# A minibinder against the McjB C-terminal domain

The target is a protein from Erythrobacteraceae that contains a microcin J25-processing protein (McjB) C-terminal domain. Its site spans helices, strands and loops, mixing nonpolar side chains with charged groups and exposed backbone. The binder has 63 residues and three helices. All structures and binding effects here are computed, not measured.

Target sequence: MKSAQSPHIPAEGTKPGWSDLPWLAPYALRAFWELVRARVIFARLAAREIPERNRTAKQNADSAARIESAKLDRIAYVVPRLSDRLPWRSDCLIQAIAAQNWLSSLGAAGEIQIGVEHPEGGAFGAHAWLLYDGEVITGGDIERYQLLLGDTRETGDSRD

Starting binder: EELTKEEVRELRRRFRSQRGKYPPGQRSVIKIIEKMFEEFGDSPEVEEFFRRLYEFYRRYLRQ

The two are predicted to dock like this:
Amino acid sequence: MKSAQSPHIPAEGTKPGWSDLPWLAPYALRAFWELVRARVIFARLAAREIPERNRTAKQNADSAARIESAKLDRIAYVVPRLSDRLPWRSDCLIQAIAAQNWLSSLGAAGEIQIGVEHPEGGAFGAHAWLLYDGEVITGGDIERYQLLLGDTRETGDSRD
Amino acid sequence: EELTKEEVRELRRRFRSQRGKYPPGQRSVIKIIEKMFEEFGDSPEVEEFFRRLYEFYRRYLRQ
């Protein structure tokens, strides 16, 4: 459970308080830059580059390193929320690219995944998200999507 | 198990028939899926994408 059990970010449905400002300001600034960078990357992105980015992130990652849970929670908090407040909209794939780049700078490999859904009685849907160590960092709830791009071994098989 | 060009063409046609009503937050993903069709045959991951999309059609969209 993310909201009630993450002491490093505001509780779900609440605004940040004054005690959050020291971390929130630099994280928001970084998220802004990463979202801008990701949008520029997306503008020229070939589809085959998405699995290549995943491989490169994995090859460049420090296999012994693990991101502190506090950093991870904060990245997952600020990226989607800042994206929602920008005058241009940063779609789910752009958020995933931004988060992947941020994690790579910390020596961690996030995997961008893409899935589709056929909801009950409904229209076709597609979604992209970033997975790290069994956690969805951007993209929210992914359980209804059937995976088209991504390694199925990593979606639900993460270890402690 | 390689998809034929005819099977890919059919997949593209079905995908396009559903394209015009996507939620705004999915436009980047839809654009990438369209690019996958242009990149058919370029890498193992693109081939796997099409196999999974074909399976999706057979299971969910043909019903």

The starting binder is the first lead. Mutated residues always belong to the binder, and the partners they touch belong to the target.

## Lys35 to Arg, Glu39 to Asp, Val46 to Ile

Lys35 hydrogen-bonds to the target's Leu45 backbone. Glu39 caps the target's Ala47 and Arg48 backbone and pairs with Arg48, which Val46 touches. The variant is predicted to bind as tightly as the current lead. Asp39 keeps the salt bridge but loses packing, perhaps offset by Arg35 reaching the Phe42 backbone and Ile46 reaching Ala47.

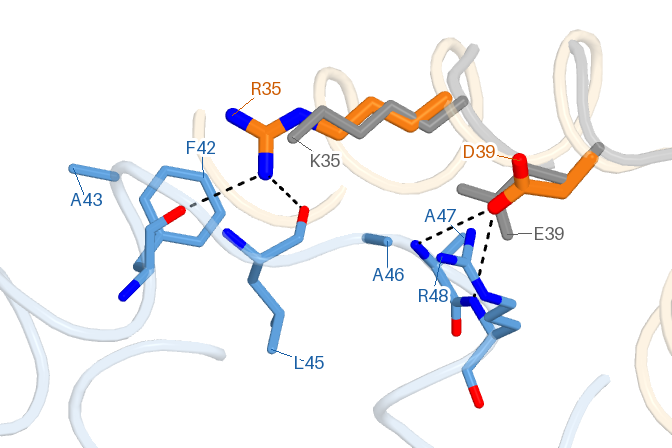
Glu39 to Asp and Lys35 to Arg near Phe42, Leu45 and Arg48, with old side chains gray, new ones orange and target residues blue. These views use one predicted model apiece and draw its polar contacts as dashes; a bond that most other predictions lack is treated as absent in the text.

## Ser28 to Thr, Val29 to Ser

In helix 2, Ser28 meets the target's Phe42, Asp91 and Leu93, while Val29 covers Ala126 through Ala128. Predicted binding underperforms the lead. Both replacements add backbone hydrogen bonds, but these may not repay the loss of valine's nonpolar surface.

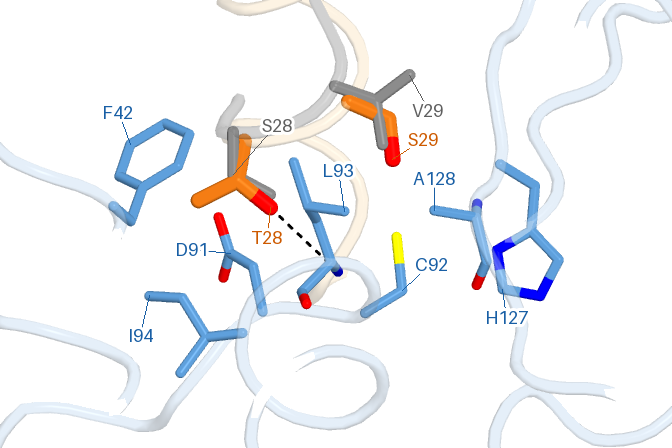
Ser28 to Thr and Val29 to Ser near Asp91, Leu93 and Ala128.

## Lys35 to Met, Glu39 to Ile

Both original side chains hydrogen-bond to the target's backbone around Leu45 to Arg48. Judged against the lead, the mutations confer no predicted change. Met35 and Ile39 pack along Ala46 to Arg48, suggesting that nonpolar contact can replace the polar network.

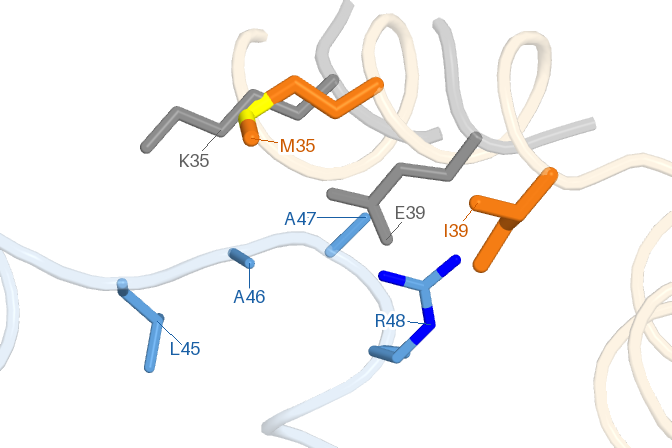
Glu39 to Ile and Lys35 to Met beside Leu45 through Arg48.

## Gln26 to Leu, Ile30 to Thr, Glu45 to Trp

Gln26 hydrogen-bonds to the target's Ala126 backbone, Ile30 grazes Ala126, and Glu45 pairs with Arg55. The variant performs far worse in the prediction. Trp45 packs broadly, but the salt bridge and the Gln26 hydrogen bond disappear, and either loss could matter.

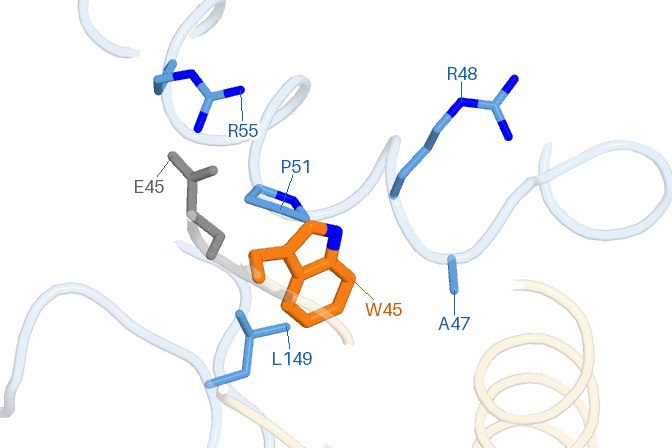
Glu45 to Trp near Arg48, Pro51, Arg55 and Leu149.

## Phe15 to His, Lys35 to Asn

Phe15, in helix 1, rests on the target's Phe124, and Lys35 reaches the Leu45 backbone. The modelled complex is less tight than the lead's. His15 loses steady contact and the shorter Asn35 only brushes the target, so both may contribute.

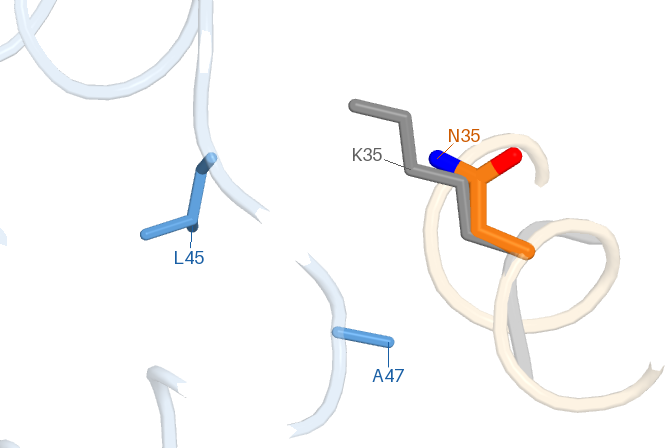
Lys35 to Asn near Leu45 and Ala47.

## Arg14 to Phe, Glu45 to Asp

Arg14 has no stable partner, while Glu45 in helix 3 touches the target's Pro51 and Arg55. Predicted binding outperforms the lead, and both mutations are carried forward. Asp45 keeps the same contacts, Phe14 makes no steady ones, and binder Leu61 now meets Phe124. These contacts do not clearly explain the gain.

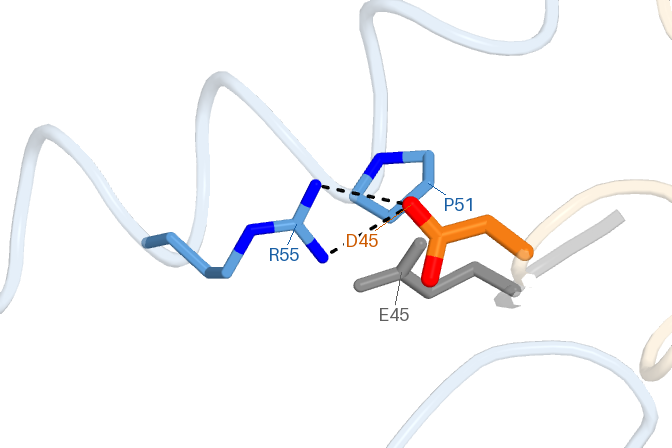
Glu45 to Asp beside Pro51 and Arg55.

## Ile33 to Thr, Glu39 to Asp

Ile33 skims the target's Ala126, and Glu39 grips Ala46 through Arg48. The mutations confer greatly diminished predicted binding. Thr33 loses contact and Asp39 retains only its salt bridge. Aspartate was tolerated earlier, so Thr33 or the absence of Arg35 and Ile46 may be responsible.

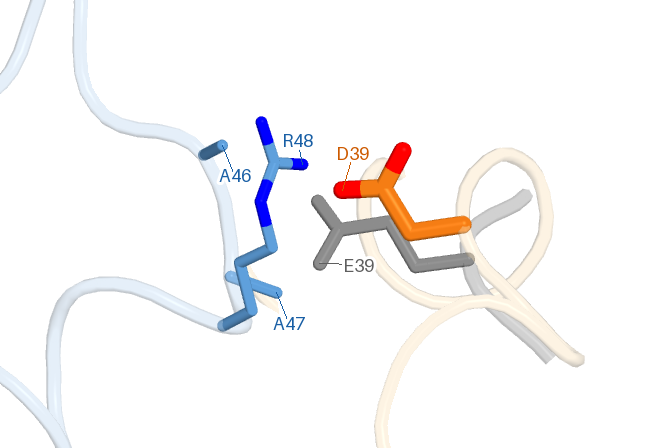
Glu39 to Asp beside Ala46, Ala47 and Arg48.

## Glu39 to Gln, Arg52 to Tyr, Leu61 to Phe

Glu39 pairs with the target's Arg48, Arg52 hydrogen-bonds to the Leu148 and Gly150 backbone, and Leu61 touches Pro119 and Phe124. The variant is predicted to perform far worse. Phe61 keeps its partners, but Gln39 scarcely engages and Tyr52 shifts to Arg153. Losing both polar anchors without substantial new packing is a plausible cause.

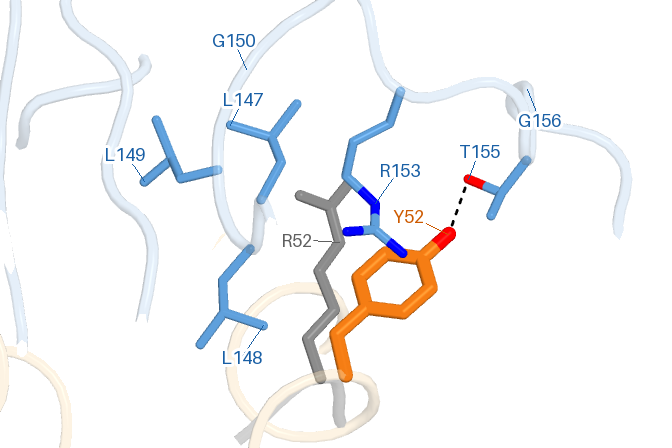
Arg52 to Tyr near Leu148, Gly150 and Arg153.

## Asp42 to Lys, Phe49 to Met, Leu61 to Ile

Loop residue Asp42 grazes the target's Arg48, Phe49 lies on Leu148, and Leu61 on Pro119 and Phe124. The complex is predicted to be tighter, and this variant becomes the current lead. Lys42 and Met49 contribute little directly, and Ile61 moves to His118. Binder Phe14 and Ile33 now reach Phe124, and Ile33 also meets Leu148, suggesting a better overall fit that no single mutation can claim.

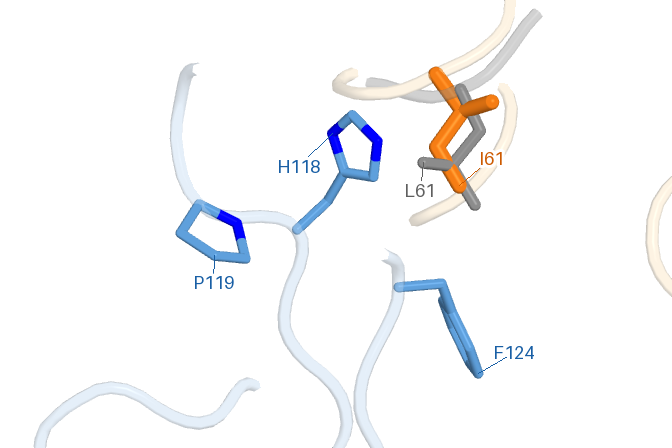
Leu61 to Ile near His118, Pro119 and Phe124.

## Met36 to Phe, Ile61 to Tyr

Met36 in helix 2 lightly touches the target's Ala47, and Ile61 rests on His118. Computed binding falls far below the lead's. Both rings add contacts, Tyr61 including hydrogen bonds, yet binder Ile33 leaves Phe124 and Ser28 loses its bond to Leu93. Extra bulk may unseat the helix.

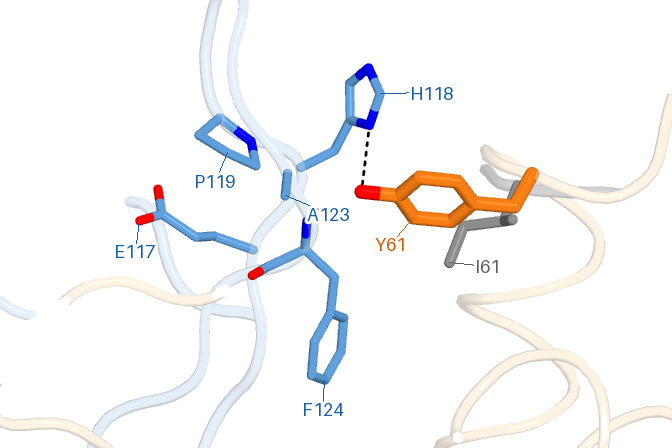
Ile61 to Tyr near His118 and Phe124.

## Gln18 to Phe, Lys35 to Arg, Met36 to Phe

Gln18 brushes the target's Phe124, Lys35 bonds to Leu45, and Met36 skims Ala47. The mutations confer much weaker predicted binding. Each replacement engages more of the target, but binder Ile33 loses Phe124 and Leu148, again suggesting displaced packing.

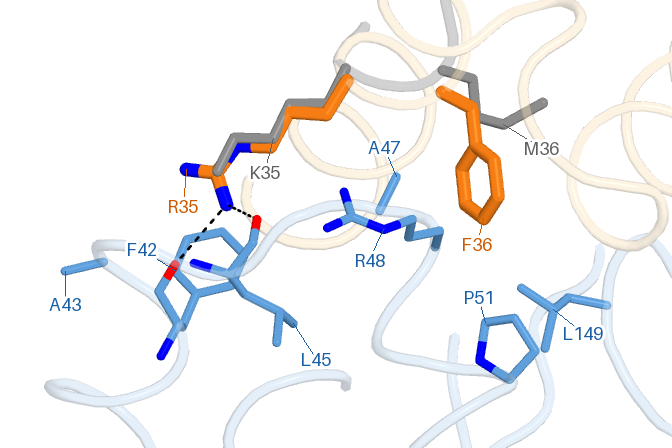
Lys35 to Arg and Met36 to Phe near Phe42, Leu45, Ala47 and Leu149.

## Lys35 to Arg, Met36 to Phe

The same positions beside the target's Leu45 and Ala47 change, with Gln18 retained. The variant is predicted to perform worse than the lead, though less severely. Phe36 packs on Ala47 and Ile33 again leaves Phe124. Phe18 thus appears to deepen the loss in this combination without being its sole cause.

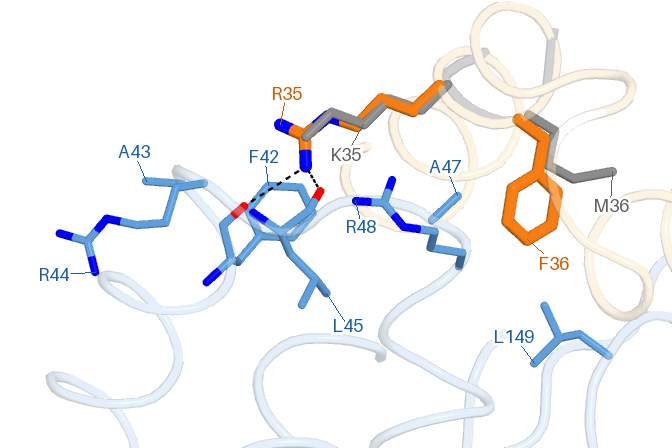
Lys35 to Arg and Met36 to Phe near Phe42, Leu45 and Ala47.

## Phe15 to Ile, Glu39 to Arg, Phe56 to Ala

Phe15 touches the target's Phe124, Glu39 pairs with Arg48, and Phe56 spreads across Val116 through His118, Phe124 and Gln146. The modelled complex is far less tight. Ile15 keeps its contact, but Arg39 puts a like charge beside Arg48 and Ala56 gives up most of the ring's packing. Both are probably costly.

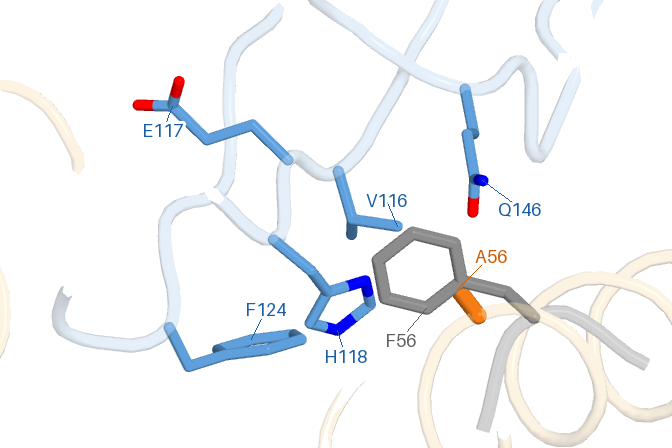
Phe56 to Ala near Val116, His118, Phe124 and Gln146.

## Pro23 to Ser, Met36 to Phe, Arg62 to Lys

Of these residues, only Met36 touches the target, lightly at Ala47. Predicted binding underperforms the lead. Phe36 presses on Ala47, while binder Gln26 and Ile33 lose packing. Ser23 could loosen the loop, but Phe36 is the recurring suspect, since every variant carrying it declines.

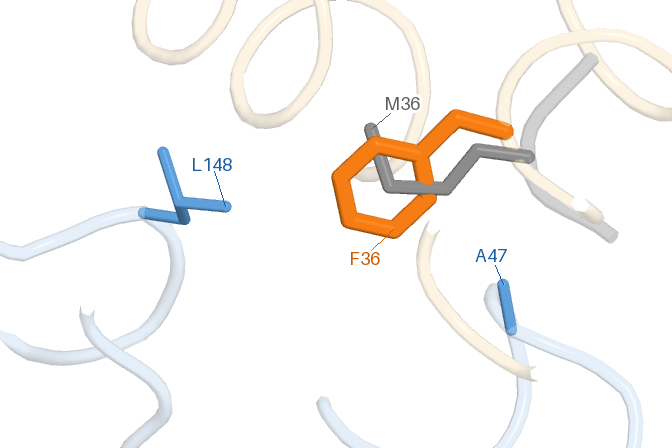
Met36 to Phe near Ala47 and Leu148.

## Gln18 to Phe, Ile61 to Tyr

Gln18 grazes the target's Phe124, and Ile61 sits against His118. The mutations confer no predicted change. Phe18 packs on Ala123 and Phe124, and Tyr61 hydrogen-bonds to His118 and the Ala123 backbone. Their tolerance here further implicates Phe36 in the earlier losses.

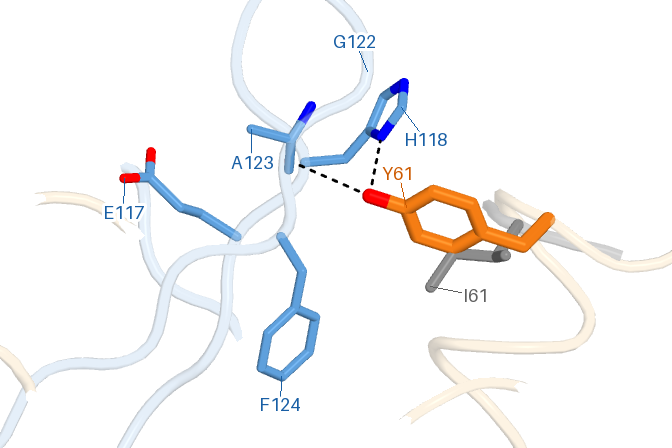
Ile61 to Tyr near His118 and Ala123.

## Tyr22 to Phe, Lys31 to Glu, Met49 to Phe

Tyr22 touches the target's Phe124, Lys31 lies on Phe42, and Met49 skims Ile114, Leu148 and Leu149. The variant performs on par with the lead in the prediction. Phe22 keeps its contact, Glu31 pairs with Arg89, and Phe49 packs on both leucines. These gains may balance Ile33 losing Phe124 and Leu148, a loss that is evidently not always decisive.

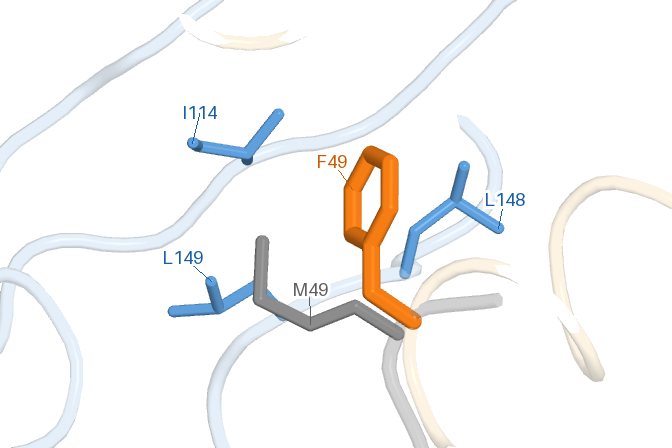
Met49 to Phe near Ile114, Leu148 and Leu149.

## Gln26 to His, Asp45 to Leu

Gln26 bonds to the target's Ala126 backbone, and Asp45 pairs with Arg55. The complex is predicted to be less tight. His26 preserves the hydrogen bond, whereas Leu45 abandons Pro51 and Arg55 for Glu52. The missing salt bridge is the likelier cause, consistent with the Trp45 variant.

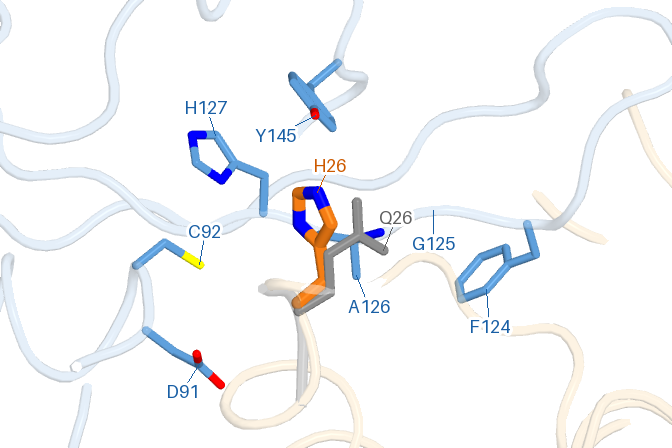
Gln26 to His near Gly125, Ala126 and His127.

## The resulting design

The best design carries Arg14 to Phe, Asp42 to Lys, Glu45 to Asp, Phe49 to Met and Leu61 to Ile. It is predicted to bind far better than the start, with a confidently modelled interface.

Final binder: EELTKEEVRELRRFFRSQRGKYPPGQRSVIKIIEKMFEEFGKSPDVEEMFRRLYEFYRRYIRQ

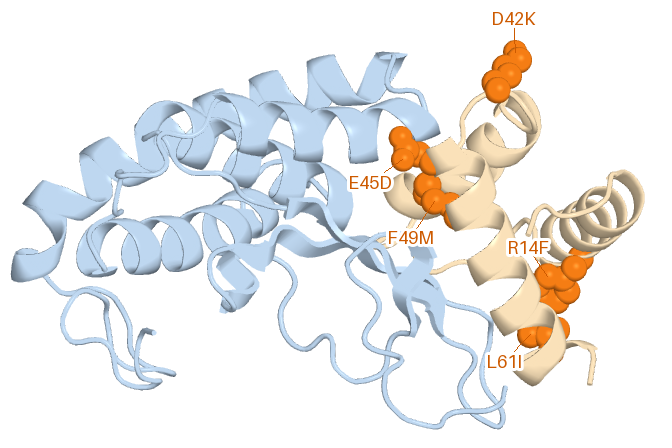
The final complex, with the target pale blue, the binder pale orange and side chains that differ from the start as orange spheres.

## What the target asks of a binder

The predictions favor nonpolar cover for the target's Phe124, supplied by binder Phe14, Phe15, Tyr22, Ile30, Ile33 and Phe56, with the large ring at 56 also spanning the neighboring strands. Helix 2 carries the center, with a small Ser28 at the target's Asp91 and Leu93, and aliphatic Val29 and Ile32 alongside.

Around this core, the predictions favor an acid at binder position 45 facing Arg55, and hydrogen-bond donors at 26 and 52 for exposed target backbone. Glutamate suits position 39 beside Arg48, although isoleucine is tolerated together with Met35. Positions 35, 49 and 61 accept some variety.

The changes to avoid are phenylalanine at 36, a positive charge at 39, nonpolar residues at 45, alanine at 56, and polar replacements at 15, 29, 30 or 33. These are inferences from combined mutations, and throughout them additional contacts alone do not ensure better predicted binding.